# Reading a minibinder's interface with haloacid dehalogenase

The starting design is a helical minibinder of 65 residues, modelled against a bacterial haloacid dehalogenase. Every structure and outcome here is computed; none is measured.

Target: MKLVIVDLDGTLFDTKDVNYQAYKEAIAPYGYDMDYKYYCEFCNGRHYLDFLPQITTDDKEILTAIHNAKKMAYRNHLDKAKLNNGLVDIIRLMKSEYKTAVVTTASRDNCYDILNQFNLIELFDLILTHDDVTKAKPNPEGFLKAMHHFNVTPADTIIFEDSDVGLEAAKRSGAYYYRTYCFN

Starting design: MSDFADDYSDEEMEEIFDDAISFLADLHERNPDLNPKSSKIILEMLEYLKKLMREFRRRAARRRR

This is the structural model for those sequences.
Amino acid sequence: MKLVIVDLDGTLFDTKDVNYQAYKEAIAPYGYDMDYKYYCEFCNGRHYLDFLPQITTDDKEILTAIHNAKKMAYRNHLDKAKLNNGLVDIIRLMKSEYKTAVVTTASRDNCYDILNQFNLIELFDLILTHDDVTKAKPNPEGFLKAMHHFNVTPADTIIFEDSDVGLEAAKRSGAYYYRTYCFN
Amino acid sequence: MSDFADDYSDEEMEEIFDDAISFLADLHERNPDLNPKSSKIILEMLEYLKKLMREFRRRAARRRR
Repeated sequence: MKLVIVDLDGTLFDTKDVNYQAYKEAIAPYGYDMDYKYYCEFCNGRHYLDFLPQITTDDKEILTAIHNAKKMAYRNHLDKAKLNNGLVDIIRLMKSEYKTAVVTTASRDNCYDILNQFNLIELFDLILTHDDVTKAKPNPEGFLKAMHHFNVTPADTIIFEDSDVGLEAAKRSGAYYYRTYCFN
Repeated sequence: MSDFADDYSDEEMEEIFDDAISFLADLHERNPDLNPKSSKIILEMLEYLKKLMREFRRRAARRRR
């Protein structure tokens, strides 16, 4: 049994513009705005609690409401995503010999929305999101959970990742891993 | 090849092979610090995909006769 795991944001998709527009939409009713350059440089790839308070409010109820609104708004901006066609095509060709999984820090709603938009749900035998783990990358929990699901060892696992924290998680998991550069 | 190839036209399959081979070649080139085992895995995958593409093209040529 062999396993291939891909990350979502920055690896399978360039989601920077999708997430930016979703946050911009989510904060607008509260009278806030988000600069694109600032988002790209300081916010993208980070947990909303690490950046939203500096742009909006430190009121936790409002921050939670914004995050929920962002998750709903995400689907309105899916046309701004860019797909890593080469990676998808590798997965297609290897599916006969490999189990396939997504392991992402994205929310379940956002992950499923973008995979549905691109008709990629059925390409993956397992989808693990932020909601499926207790420890975020660089902790290898998500990668190890995927390996345990298929009863495979790290020696039979390949991981594609684009970020330093994701690559550190992959390294700690003991699997083979490769940095993707498609969107950098 | 037969299972997933049934879902795609010959033109779509050609594009899938081209995209996948290009991705792996670029991946190998741009990851210069790979340990020998990691490098070997990419090169074996690349060789395997080229073999599959040749077999696909041979079967497609027979279908066109």

The binder's second helix lays A20, F23, L24 and L27 across a largely nonpolar patch that includes the target's I90 and F160. Binder residues F4, I16, F17 and L49 gather around the target's L93, while the following loop and third helix meet the target strand carrying Y176 and Y178.

Target residues named here are numbered 84 or higher; lower numbers belong to the binder. Each variant is made from, and compared with, the baseline: the best design so far.

## 1. Position 34

Q: What does L to V at position 34 do?

A: The modelled interaction gets weaker, and the baseline stays. In the binder's loop, L34 rests against the target's Y178, whereas valine only grazes Y177 and Y178. Shorter reach may contribute, though this contact need not be essential.

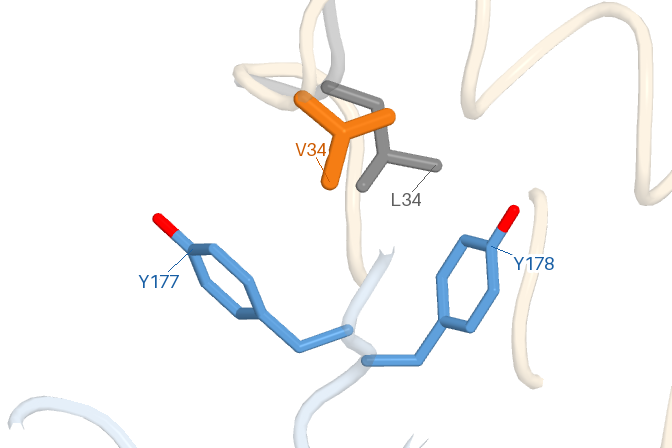
L to V at position 34 near Y177 and Y178, with the old side chain gray, the new one orange and target residues blue. These views use one predicted model apiece and draw its polar contacts as dashes; the text counts only contacts that most of the models share.

## 2. Positions 8, 16, 24 and 34

Q: What follows from Y to R at position 8, I to P at 16, L to E at 24 and L to V at 34?

A: The modelled interface deteriorates sharply, leaving no reliable placement, and the edits are dropped. Proline could disrupt the second helix, and glutamate brings charge where L24 touches the target's I90, but neither suspect is isolated.

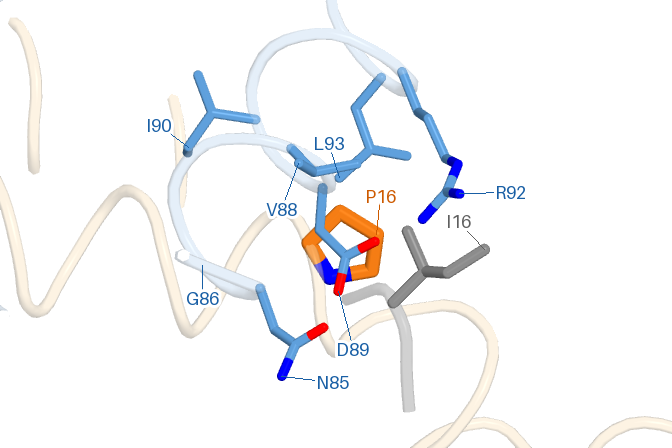
I to P at position 16, overlaid on the earlier pose near D89 and L93.

## 3. Positions 8, 20, 34 and 45

Q: How about Y to R at position 8, A to Q at 20, L to M at 34 and M to F at 45?

A: This set is predicted to be very damaging and is discarded. Its pose is too uncertain to read. Glutamine may not fit where A20 meets the target's D89 and I90.

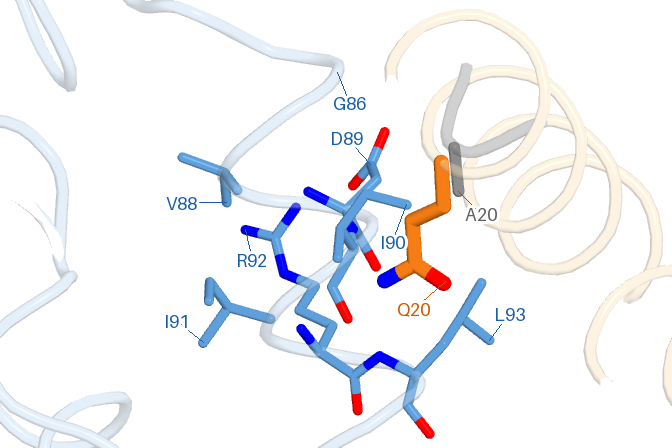
A to Q at position 20, overlaid on the earlier pose near D89 and I90.

## 4. Position 42

Q: What happens with I to A at position 42?

A: The edit is predicted to be harmless, but is not adopted. This third-helix position trades the target's Y178 for Y176, and the backbone of S38 loses its hydrogen bond to Y178. New contacts, including I41 with the target's I158, may compensate.

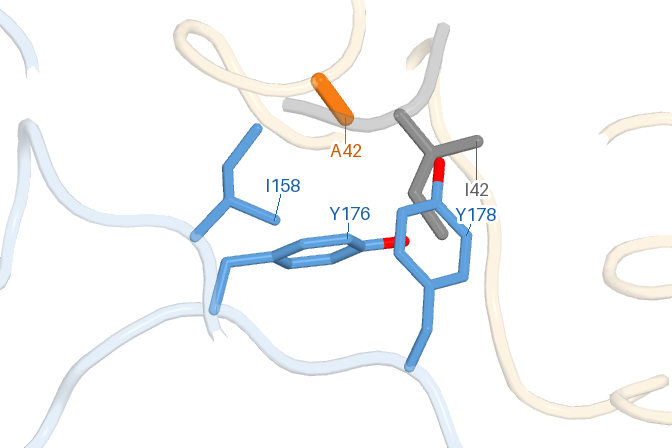
I to A at position 42 near Y176 and Y178, with the old binder overlaid on the new pose.

## 5. Positions 4, 24, 30 and 49

Q: What comes of F to M at position 4, L to K at 24, R to I at 30 and L to Q at 49?

A: The variant is predicted to bind far more weakly and is set aside. No dependable pose emerges. Plausibly, lysine and glutamine suit the target's I90 and L93 less well than the leucines they replace.

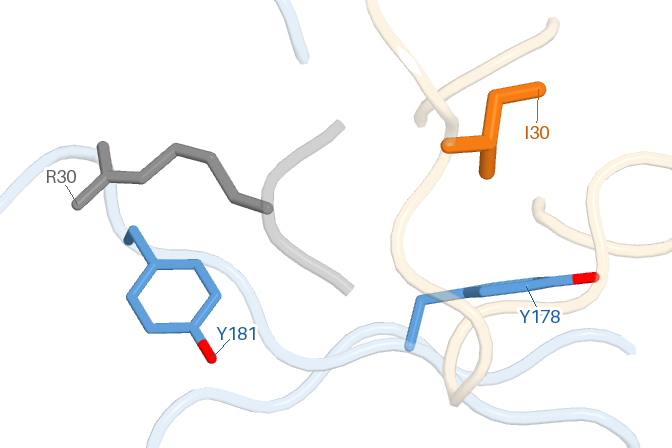
R to I at position 30, overlaid on the earlier pose near Y178 and Y181.

## 6. Positions 8, 30, 34 and 42

Q: And Y to R at position 8, R to K at 30, L to Q at 34 and I to T at 42?

A: These are predicted to be tolerated, and the baseline stands. The binder shifts, and Q34 meets the target's Y177, while K30 and T42 still touch Y181 and Y178, respectively. R8 gives up a hydrogen bond to the target's R92 and sits near its like charge, with no evident net cost.

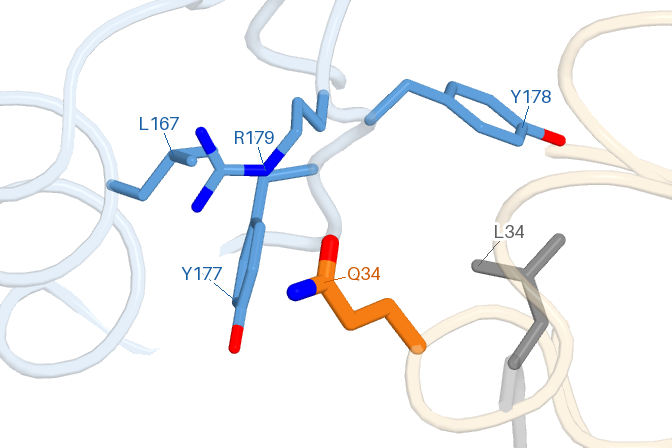
L to Q at position 34 near Y177 and Y178.

## 7. Positions 23, 27, 31 and 42

Q: What results from F to L at position 23, L to I at 27, N to M at 31 and I to V at 42?

A: The modelled interaction gets much weaker, so none is kept. Positions 23 and 27 both lose the target's F160 and T180, and position 31 loses its hydrogen bond to the R179 backbone. Shape appears to matter as well as nonpolar character.

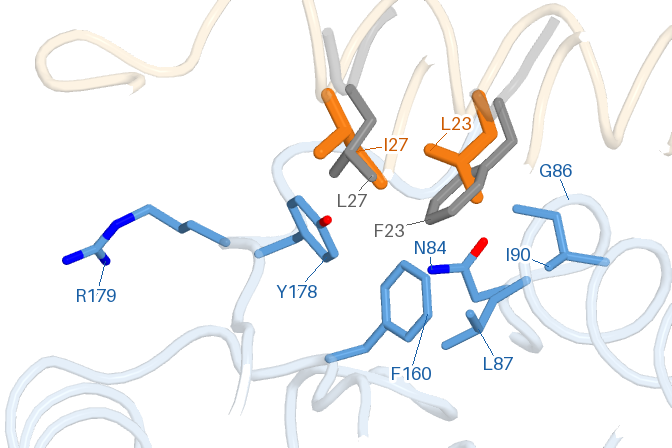
F to L at position 23 and L to I at 27 near I90, F160 and Y178.

## 8. Positions 16, 17, 27 and 42

Q: What about I to W at position 16, F to Y at 17, L to D at 27 and I to V at 42?

A: The combination is predicted to be severely harmful and is dropped. The binder cannot be placed with confidence. Aspartate's charge beside the target's F160 is one possible cause, tryptophan's bulk near L93 another.

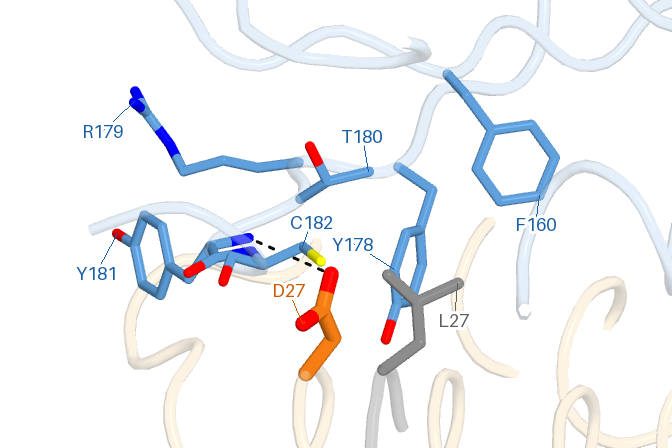
L to D at position 27 near F160, Y178 and T180.

## 9. Position 20

Q: What is the effect of A to V at position 20?

A: The modelled interface deteriorates greatly, and alanine stays. Valine adds contact with the target's L93, but I16 and F17 lose theirs, and D19 leaves the target's D89. The branched side chain probably props the helix away from the surface.

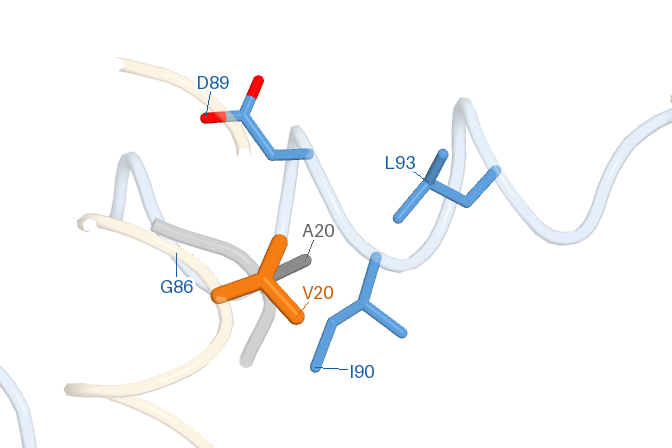
A to V at position 20 near D89, I90 and L93.

## 10. Position 27

Q: How does L to R at position 27 fare?

A: It is predicted to bind more weakly, so leucine remains. R27 gains a hydrogen bond from its backbone to the target's Y178, but loses F160 and T180. The bond apparently cannot replace leucine's nonpolar fit.

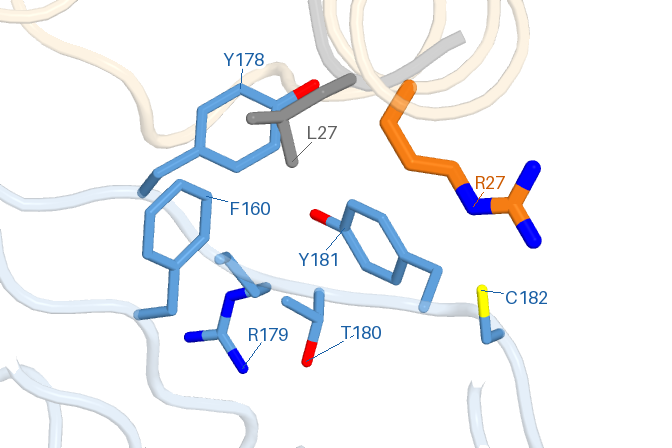
L to R at position 27 near F160, Y178 and T180.

## 11. Position 23

Q: What does F to Y at position 23 do?

A: The modelled interface improves, and this variant becomes the baseline. The ring keeps the target's G86, L87 and I90, exchanging F160 and T180 for N84 and Y181. Tyrosine also hydrogen-bonds to N84 and the Y181 backbone, suggesting that its hydroxyl suits the patch's polar rim.

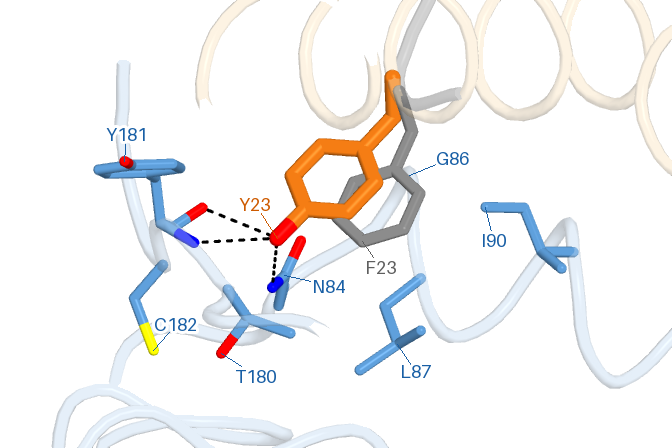
F to Y at position 23 near N84, I90 and Y181.

## 12. Positions 8, 16, 23 and 42

Q: What follows from Y to F at position 8, I to M at 16, Y to E at 23 and I to A at 42?

A: The modelled interaction gets weaker, and Y23 is retained. Glutamate touches only the target's G86 and I90 and lacks tyrosine's hydrogen bonds. That seems the likeliest cause, since the other edited positions keep their partners.

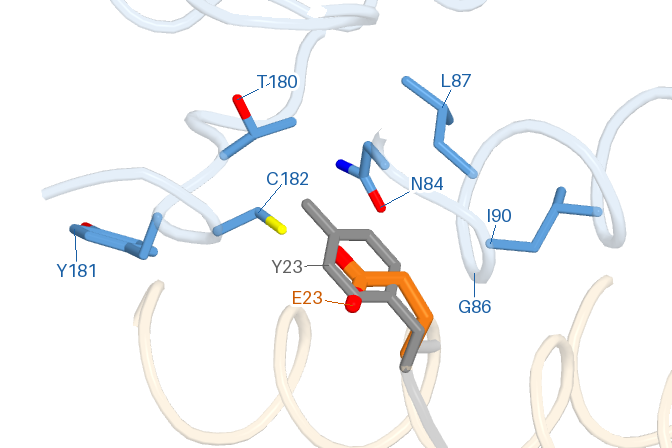
Y to E at position 23 near N84, G86, I90 and Y181.

## 13. Positions 24, 27, 30 and 42

Q: What happens with L to F at position 24, L to D at 27, R to H at 30 and I to W at 42?

A: Together they are predicted to be highly damaging and are discarded. The binder shifts: D27 leaves the target's F160 and hydrogen-bonds to Y176, H30 only brushes Y181, and A20 loses D89 and I90. F24 and W42 gain contacts, but their bulk may help displace the helices.

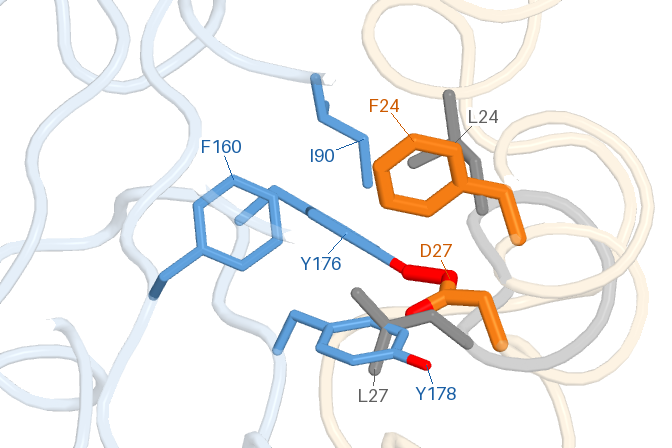
L to D at position 27 and L to F at 24 near F160, Y176 and Y178, with the old binder overlaid on the new pose.

## 14. Positions 34, 37, 41 and 49

Q: And L to A at position 34, K to R at 37, I to A at 41 and L to M at 49?

A: The modelled interface is about as good as before, and the baseline holds. A34 has no lasting target contact, R37 keeps Y176, A41 loses I158, and M49 additionally reaches I90. Gains may offset losses; evidently L34 is dispensable in this combination.

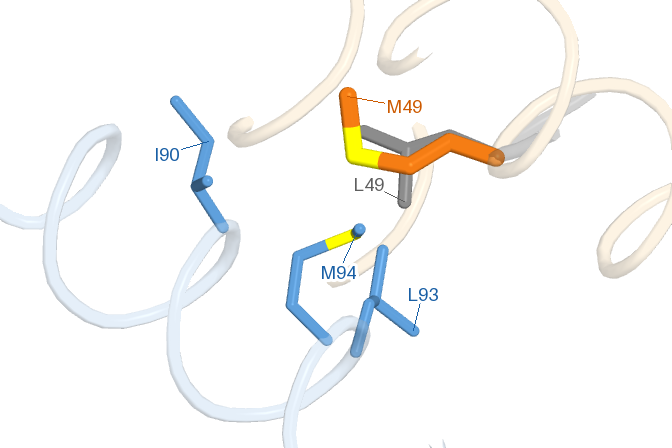
L to M at position 49 near I90, L93 and M94.

## 15. Positions 31, 41, 45 and 52

Q: What comes of N to Y at position 31, I to K at 41, M to L at 45 and L to F at 52?

A: The set is predicted to be advantageous and joins the baseline. Y31 lies against the target's R179 instead of hydrogen-bonding to its backbone. K41 keeps I158 and Y176, L45 keeps M94 but loses I158, and F52 keeps L93. These contacts do not explain the gain, and no single edit can be credited.

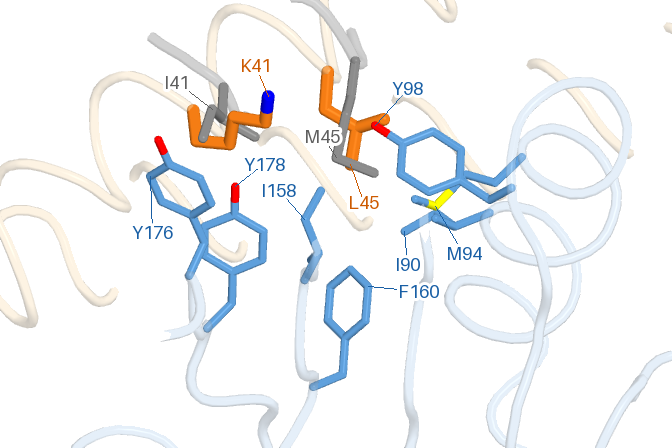
I to K at position 41 and M to L at 45 near M94, I158 and Y176.

## 16. Position 8

Q: What does Y to F at position 8 do?

A: The modelled interaction is essentially unchanged, and tyrosine stays. Either ring only skims the target's R92, so the hydroxyl seems to add little here.

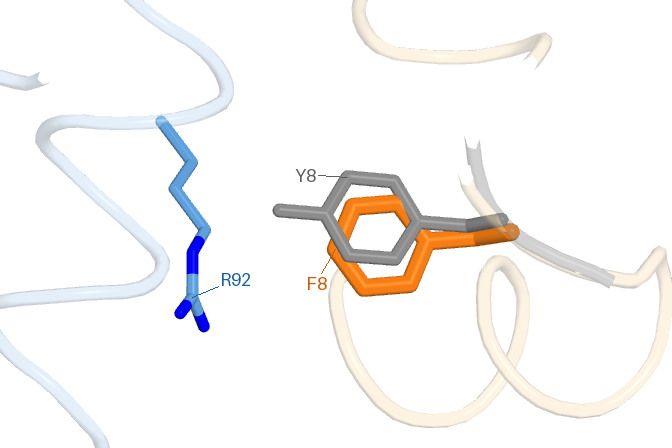
Y to F at position 8 near R92.

## The design and its lessons

The best design comes from variant 15 and carries Y23, Y31, K41, L45 and F52. It is predicted to bind far more tightly than the start, with a confidently modelled interface.

Final design: MSDFADDYSDEEMEEIFDDAISYLADLHERYPDLNPKSSKKILELLEYLKKFMREFRRRAARRRR

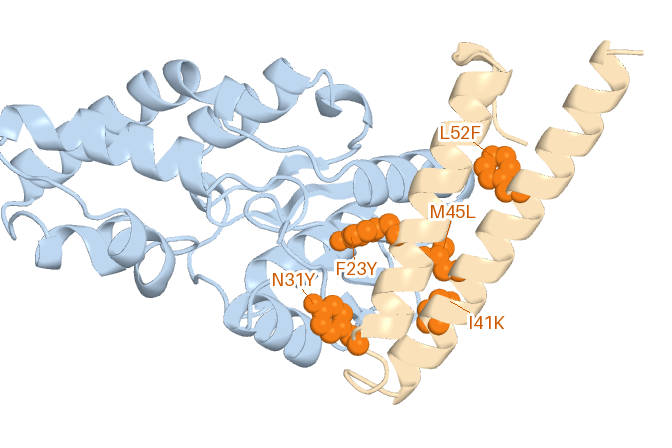
The final complex, with the target pale blue, the binder pale orange and side chains that differ from the start as orange spheres.

The predictions favor a close-fitting second helix. That means small alanine at position 20 against the target's D89 and I90, tyrosine at 23 to cover I90 while bonding to N84 and Y181, and leucine at 27 against F160. They also favor keeping L24 and the nonpolar cluster around the target's L93, although that evidence comes from combined edits.

Y31, K41, L45 and F52 are supported only as a group. Positions 8 and 42 look more forgiving, and position 34 depends on context. The predictions argue against added bulk at position 20, charge at 23, 24 or 27, and proline within the second helix.